# Side-chain chemistry at a minibinder interface with malonate decarboxylase acyl carrier protein

The site considered here on malonate decarboxylase acyl carrier protein posed a problem of mixed chemistry. Its largely helical surface placed arginines and glutamates close to leucine, valine and glycine. A binder covering such a surface has to accommodate both signs of charge, fit against nonpolar atoms and compensate any polar group from which it displaces water.

The target sequence was: METLSFEFPAGQPPKGRALVGCVGSGDLEVLLEPGTPGTLTIQVQTSVNGAEQRWQHLFERIFQEQTPPALNIDIHDFGATPGVVRLRLEQGFEEIGHD

The starting design, an 81-residue minibinder, had the sequence: SSPRERRALLILRVFARLVRKYFETGNPAYDSRQDVIDLYDATRADIRALGYKSDREIESLLREVFRELGLDIERLFRVLQ

Predicted complex (target, then binder):
Amino acid sequence: METLSFEFPAGQPPKGRALVGCVGSGDLEVLLEPGTPGTLTIQVQTSVNGAEQRWQHLFERIFQEQTPPALNIDIHDFGATPGVVRLRLEQGFEEIGHD
Amino acid sequence: SSPRERRALLILRVFARLVRKYFETGNPAYDSRQDVIDLYDATRADIRALGYKSDREIESLLREVFRELGLDIERLFRVLQ
Repeated sequence: METLSFEFPAGQPPKGRALVGCVGSGDLEVLLEPGTPGTLTIQVQTSVNGAEQRWQHLFERIFQEQTPPALNIDIHDFGATPGVVRLRLEQGFEEIGHD
Repeated sequence: SSPRERRALLILRVFARLVRKYFETGNPAYDSRQDVIDLYDATRADIRALGYKSDREIESLLREVFRELGLDIERLFRVLQ
């Protein structure tokens, strides 16, 4: 297991939190919680070694297009592809905005 | 609609919004088609976990969501081939 950390500029924290995804090969669990205003942080615990640049590029595509809310995001990855990672993040955003 | 159906439609709308982004940006990266395939597989698994076992039922809900969002579902199926 590797632990990777990423940080992006952000806006204001939301009020809600979300836990999405599942334990299983090719999937991930994502916990989204309100973060410090101005900052989105991501910690990734992954079973796939040496993938830091792939995670960085994925997060850049998601979080640098628009200023995201300030969140602390914890990811437990079980070998998810970029598409599945994005799906779980967007499901988390939807659940937070729903509450 | 039922609480189960509302949850299924929410899940399908998330999927559909990501497909719309793929359609609007064209082929933005060499993994974009595989991303759509992976999104679809994960989405169907989520819907099945809610108790929908029929592929016809799942497709019917998906067609409803795509219609609501003005998305070309046949284009999606061509990507998934």

Each round introduced one or more replacements into the parent, meaning the best design up to that point, and the variant was judged against that parent. Every effect on binding described here, like every structure, was predicted by computation and was not measured.

## The first helix and its neighbours on the second

Round 1 combined p.Leu10Tyr/p.Asp38Gly and gave a predicted loss of binding. In the parent, Leu10 on the binder's first helix rested against target Glu94, while Asp38 on the second helix lay against target Thr81 and hydrogen-bonded to it. The variant could not be placed reliably on the target, so its contacts were unknown. Glycine lacks the hydrogen-bonding side chain and tends to destabilise helices, and tyrosine needs more room than leucine, so either replacement could have been responsible.

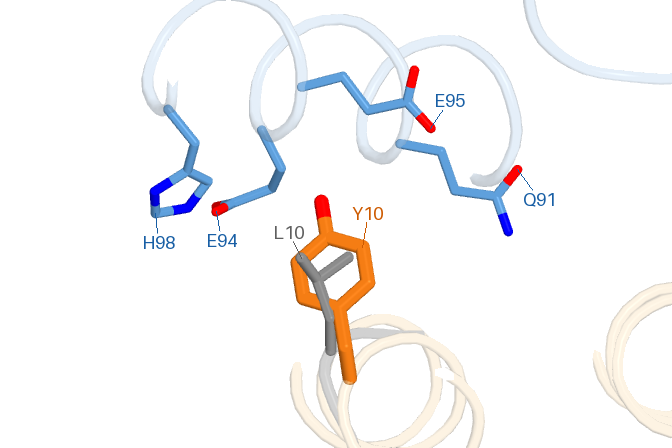
The p.Leu10Tyr replacement, with the old side chain in gray, the new one in orange, and target Gln91, Glu94, Glu95 and His98 in blue. Here and below, any dashes link polar atoms that lie close in one sampled model; the text follows the consensus of the predictions, so the two can differ.

In round 2, p.Leu10Tyr/p.Asp38Leu also produced a predicted loss. Again, no dependable bound arrangement emerged. Leucine suits a helix much better than glycine does, so backbone flexibility alone seemed unlikely to explain both rounds. The two variants shared the tyrosine and the removal of the carboxylate that had engaged target Thr81, and these possible causes remained unseparated.

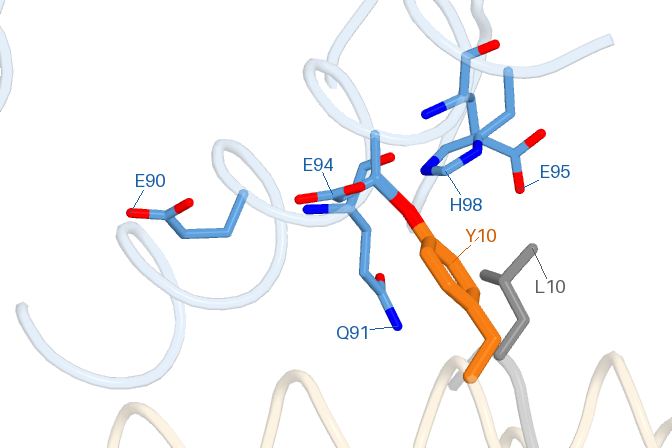
The p.Leu10Tyr replacement from round 2, shown with target Glu90, Gln91, Glu94, Glu95 and His98.

The single replacement p.Val14Trp led to a predicted loss in round 3. Binder Val14, on the first helix, had nestled against target Glu90, Gln91 and Glu94, whose methylene groups offer nonpolar surface beneath their polar tips. The tryptophan variant had no well-defined position on the target. Its indole was plausibly too large for a space that accommodated valine.

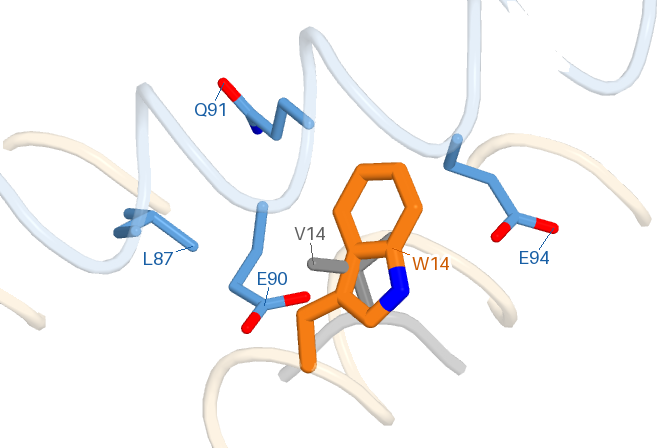
The p.Val14Trp replacement beside target Leu87, Glu90, Gln91 and Glu94.

Round 4 introduced p.Leu18Asp/p.Asp38Thr, and the result was a predicted loss. Leu18 of the binder's first helix had lain against target Arg86, Leu87 and Glu90, but the variant's placement was uncertain. Aspartate would have brought a charge close to a hydrophobic side chain and another carboxylate, a probable penalty. The simultaneous change opposite target Thr81 could also have contributed.

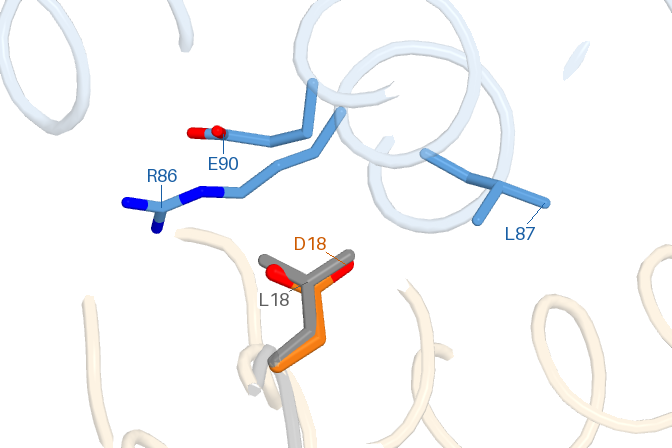
The p.Leu18Asp replacement near target Arg86, Leu87 and Glu90, with the variant superimposed on the earlier design's pose.

With p.Lys21Arg, round 5 left predicted binding essentially unchanged. Binder Lys21, further along the first helix, formed a salt bridge with target Glu65 while lying against the similarly charged target Arg86. Arginine reproduced this arrangement, apparently preserving the balance of attraction and repulsion, and the parent kept its lysine.

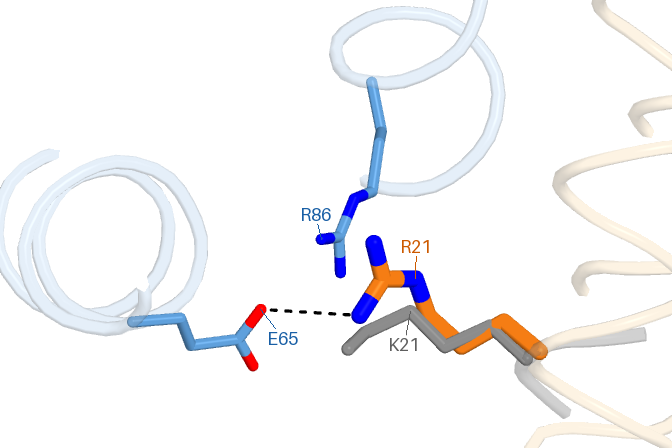
The p.Lys21Arg replacement with target Glu65 and Arg86.

Round 6 paired p.Arg7Val/p.Leu10Phe and returned a predicted loss. In the parent's first helix, Arg7 formed a salt bridge with target Glu95, close to where Leu10 met target Glu94. No trustworthy complex was obtained for the variant. Valine could not have maintained the ion pair, and the phenyl ring may have fitted poorly, although an aromatic residue at binder position 10 was never tested alone.

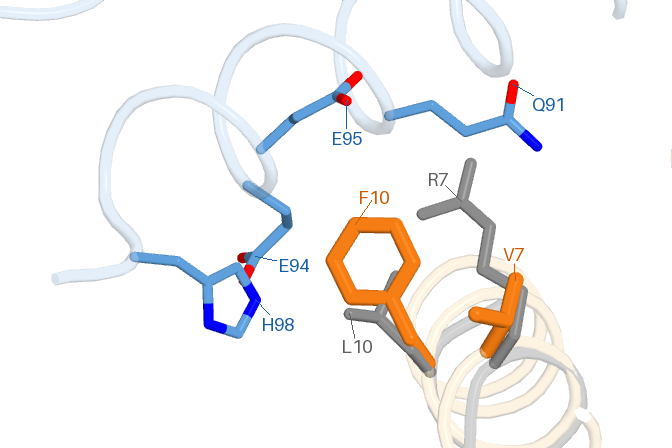
The p.Arg7Val/p.Leu10Phe replacements with target Gln91, Glu94, Glu95 and His98.

For p.Lys21Thr/p.Asp46Ser, in round 7, the prediction was a loss. Binder Asp46, on the second helix, had made a salt bridge with target Arg88 and a hydrogen bond to target Gln91. The variant lacked both this carboxylate and the amine that had paired with target Glu65, and its binding mode was unresolved. Poorer charge complementarity was a reasonable explanation, and the starting design remained the parent.

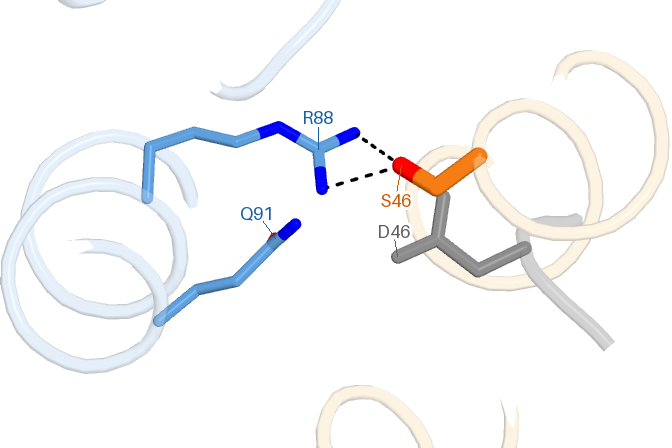
The p.Asp46Ser replacement facing target Arg88 and Gln91.

## The charged surface from target Arg88 to His98

Round 8 brought in p.Tyr30Val/p.Ala49Arg and yielded a predicted gain. Neither tyrosine nor valine at binder position 30, in the loop, made a persistent contact with the target at this stage. On the second helix, Ala49 had made none either, whereas Arg49 approached target Arg88, a nominally repulsive pairing. The contacts did not explain the gain, and neither replacement could be credited separately. Both were carried forward in the new parent.

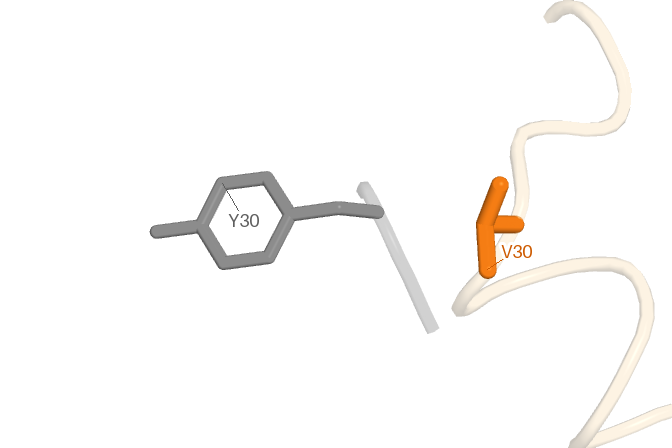
The p.Tyr30Val replacement, with the old binder superimposed on the new pose and no target residue near enough to be drawn.

In round 9, p.Asp46Glu caused a large predicted loss. The binder's aspartate had engaged target Arg88 and Gln91, whereas the glutamate variant could not be positioned with confidence. Because the charge was conserved and only a methylene group added, the result suggested that these interactions depended closely on the reach and orientation of the carboxylate.

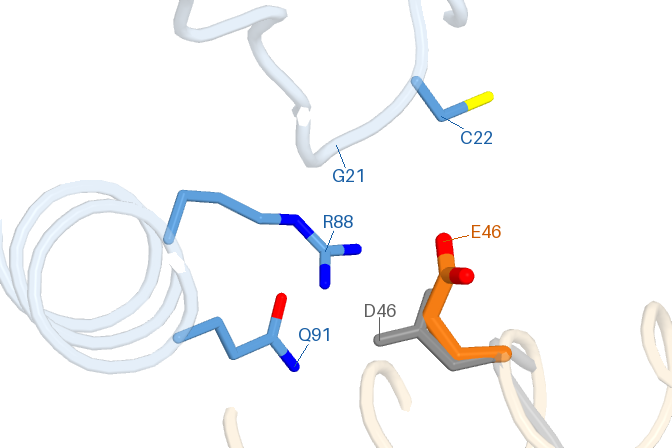
The p.Asp46Glu variant overlaid on the earlier design's pose, with target Gly21, Cys22, Arg88 and Gln91.

Round 10 tested p.Arg7Trp, for which a large loss was predicted. The replacement removed the charge that had paired with target Glu95, and no reliable complex was found. Together with round 6, this pointed to a need for a flexible, positively charged side chain at binder position 7, although the bulk of tryptophan may have added a penalty of its own.

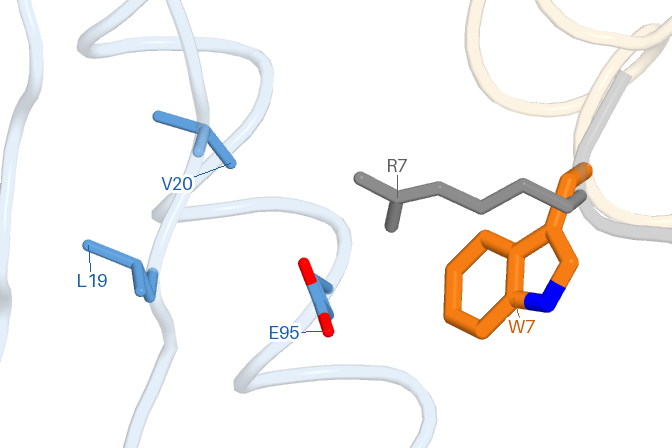
The p.Arg7Trp replacement with target Leu19, Val20 and Glu95.

The p.Leu10Arg replacement of round 11 gave a predicted gain. Binder Leu10 lay against target Glu94 and His98 in the parent, and arginine kept the same neighbours. Its aliphatic stem probably stood in for leucine while its positive tip complemented the surrounding glutamates, though no new salt bridge appeared in this round. The variant became the parent.

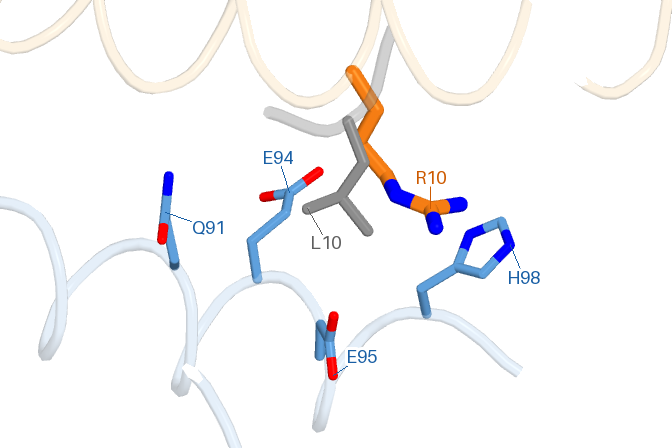
The p.Leu10Arg replacement among target Gln91, Glu94, Glu95 and His98.

Round 12 joined p.Val14His/p.Asp38Met and ended in a predicted loss. Binder His14 retained valine's contacts with target Glu90, Gln91 and Glu94 and added a hydrogen bond to Glu94. Binder Met38 rested against target Gly26 and Thr81 but gave up the hydrogen bond to the threonine. Elsewhere, binder Asp35 acquired a hydrogen bond to target Thr81 and binder Leu39 reached target Val84, while the salt bridge between binder Arg17 and target Glu94 disappeared. Histidine may have competed with Arg17 for that glutamate, but its effect could not be separated from that of methionine. The added contacts apparently did not repay those surrendered, and the parent was retained.

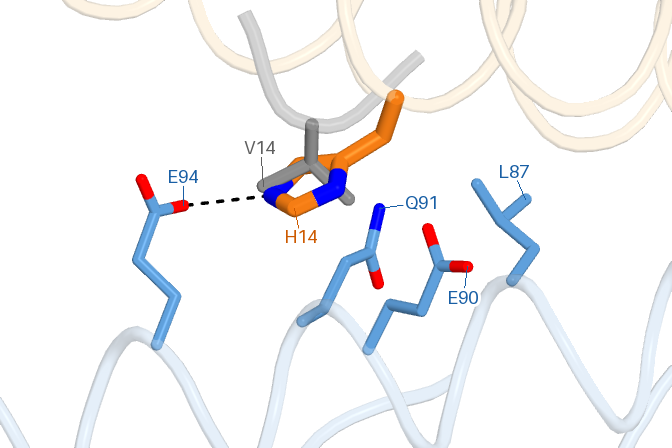
The p.Val14His replacement against target Leu87, Glu90, Gln91 and Glu94.

## The binder loop and the face of the second helix

In round 13, p.Asn27Asp made no appreciable difference to predicted binding. Asn27 in the binder's loop had hydrogen-bonded to target Arg86, and aspartate converted this contact into a salt bridge. The added attraction may have been offset by the cost of desolvating a charge, or by the nearby target Glu65. The replacement was not carried forward.

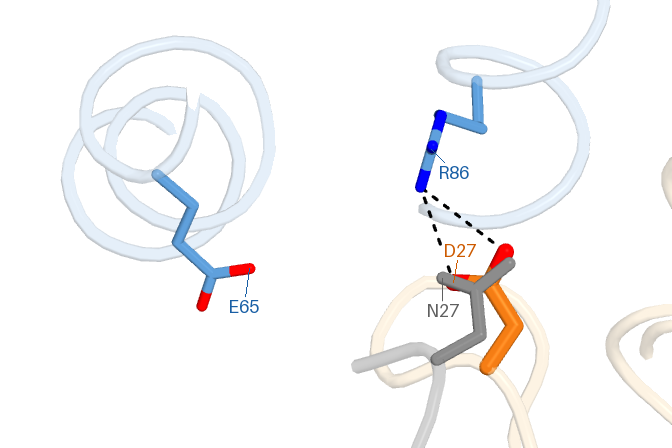
The p.Asn27Asp replacement near target Glu65 and Arg86.

Round 14 introduced p.Thr43Trp, with a large predicted loss. Thr43, on the binder's second helix, only grazed target Leu87, and tryptophan did no more than that. The contacts therefore offered no explanation. One possibility was that the indole disturbed the packing of the binder's own helices.

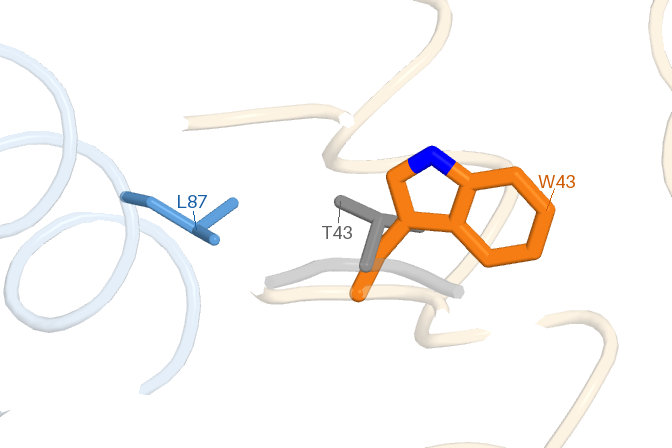
The p.Thr43Trp replacement next to target Leu87.

After p.Asp31Glu in round 15, predicted binding stayed about level. Neither residue at this position of the binder's loop held a consistent contact with the target in this comparison. The extra methylene presumably had little to disturb, in contrast to the same replacement at binder position 46, and Asp31 was kept.

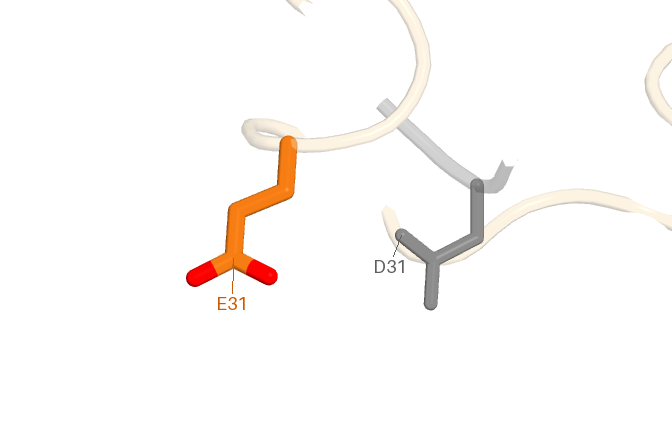
The p.Asp31Glu replacement, with the old binder overlaid on the new pose and no target residue within drawing distance.

Round 16 tested p.Leu39Gln and produced a large predicted gain. Leu39 on the binder's second helix had made nonpolar contact with target Gly83 and Leu87. Glutamine no longer rested on that leucine, but it stayed against Gly83 and hydrogen-bonded to its backbone. Binder Asp35 also gained a hydrogen bond to the same glycine's backbone. Because glycine has no side chain, its main-chain polar groups can be unusually accessible, and an amide could plausibly satisfy groups that leucine had merely covered. Gln39 was adopted into the parent.

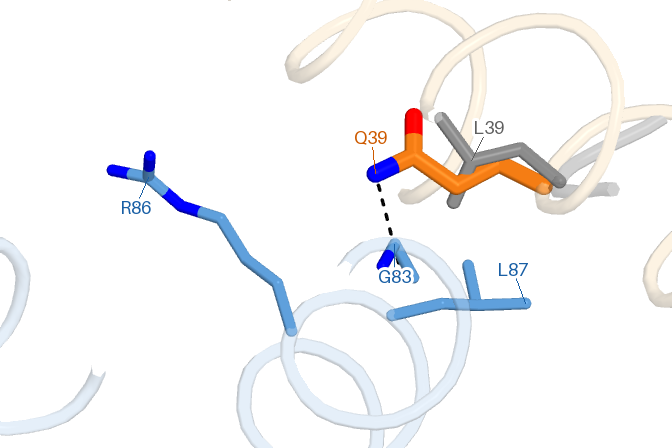
The p.Leu39Gln replacement with target Gly83, Arg86 and Leu87.

The combination p.Lys21Leu/p.Asp46Leu, in round 17, incurred a large predicted loss. Binder Lys21 had sat near the positive charge of target Arg86, which Leu21 only brushed. Binder Leu46 made marginal contact with target Arg88 and Gln91 in place of aspartate's salt bridge and hydrogen bond, and binder Arg49 no longer lay close to target Arg88. Relief of like-charge pairings was thus not enough to preserve predicted binding. In light of round 9, removal of Asp46 was the likelier cause, although this variant did not isolate it.

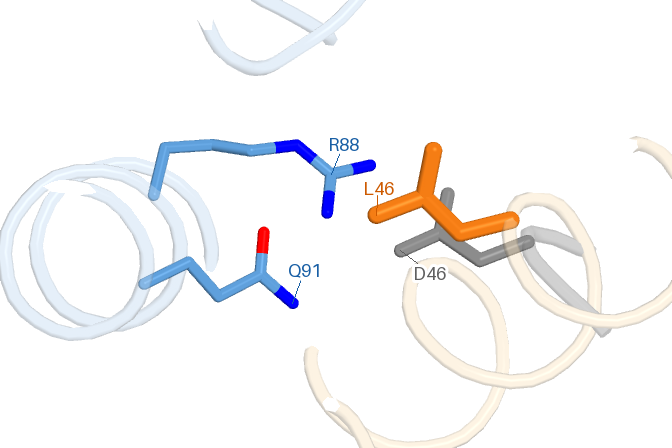
The p.Asp46Leu replacement opposite target Arg88 and Gln91.

Round 18 examined p.Ala29Leu, which was predicted to be roughly neutral. Alanine and leucine at this position in the binder's loop each made only glancing contact with target Arg61. The larger side chain seemed to find no useful additional surface, and the parent stood.

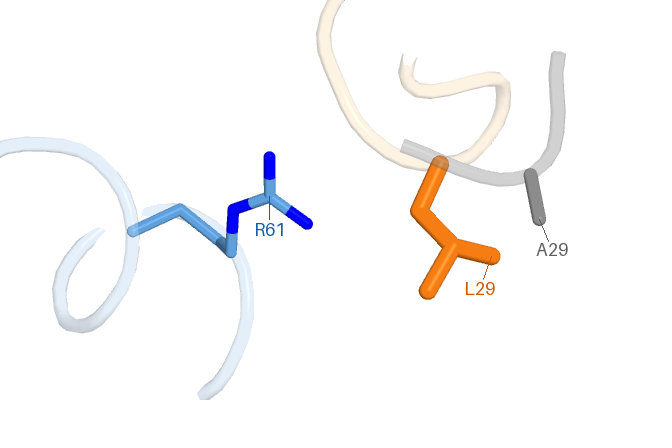
The p.Ala29Leu replacement near target Arg61, with the old binder superimposed on the new pose.

## The interface as a whole

The best design carried p.Leu10Arg/p.Tyr30Val/p.Leu39Gln/p.Ala49Arg and showed a large predicted gain over the start.

Its sequence was: SSPRERRALRILRVFARLVRKYFETGNPAVDSRQDVIDQYDATRADIRRLGYKSDREIESLLREVFRELGLDIERLFRVLQ

Its interface was modelled with confidence and included some contacts not seen when the corresponding positions were varied. Binder Arg10 formed a salt bridge with target Glu95 and a hydrogen bond to target His98. In the binder's loop, Val30 lay against target Arg61, with which Asp31 formed a salt bridge.

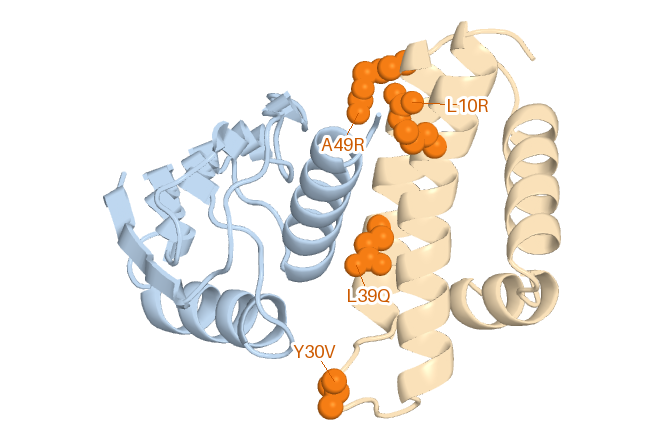
The whole final complex, with the target in pale blue, the binder in pale orange and the side chains that differ from the start as orange spheres.

On the binder's first helix, the predictions favoured arginines at positions 7, 10 and 17, facing the acidic patch of target Glu94 and Glu95. They were also consistent with a compact valine at binder position 14 and a leucine at position 18, which together covered the target helix from Arg86 to Glu94. On the second helix, they favoured polar groups of suitable reach: Gln39, supported by Asp35, at the backbone of target Gly83, and the short carboxylate of Asp46 at target Arg88 and Gln91. Keeping binder Asp38 opposite target Thr81 also appeared prudent, although it was only ever replaced alongside another residue.

The single replacements tried at binder positions 21, 27, 29 and 31 were tolerated without predicted benefit. The predictions argued against tryptophan at binder positions 7, 14 and 43, against lengthening Asp46 and, less directly, against neutralising it or placing an acid at position 18. Overall, they favoured a binder that met the target's glutamates with positive charge, its nonpolar surface with modest aliphatic side chains, and its accessible glycine backbone with hydrogen-bonding partners.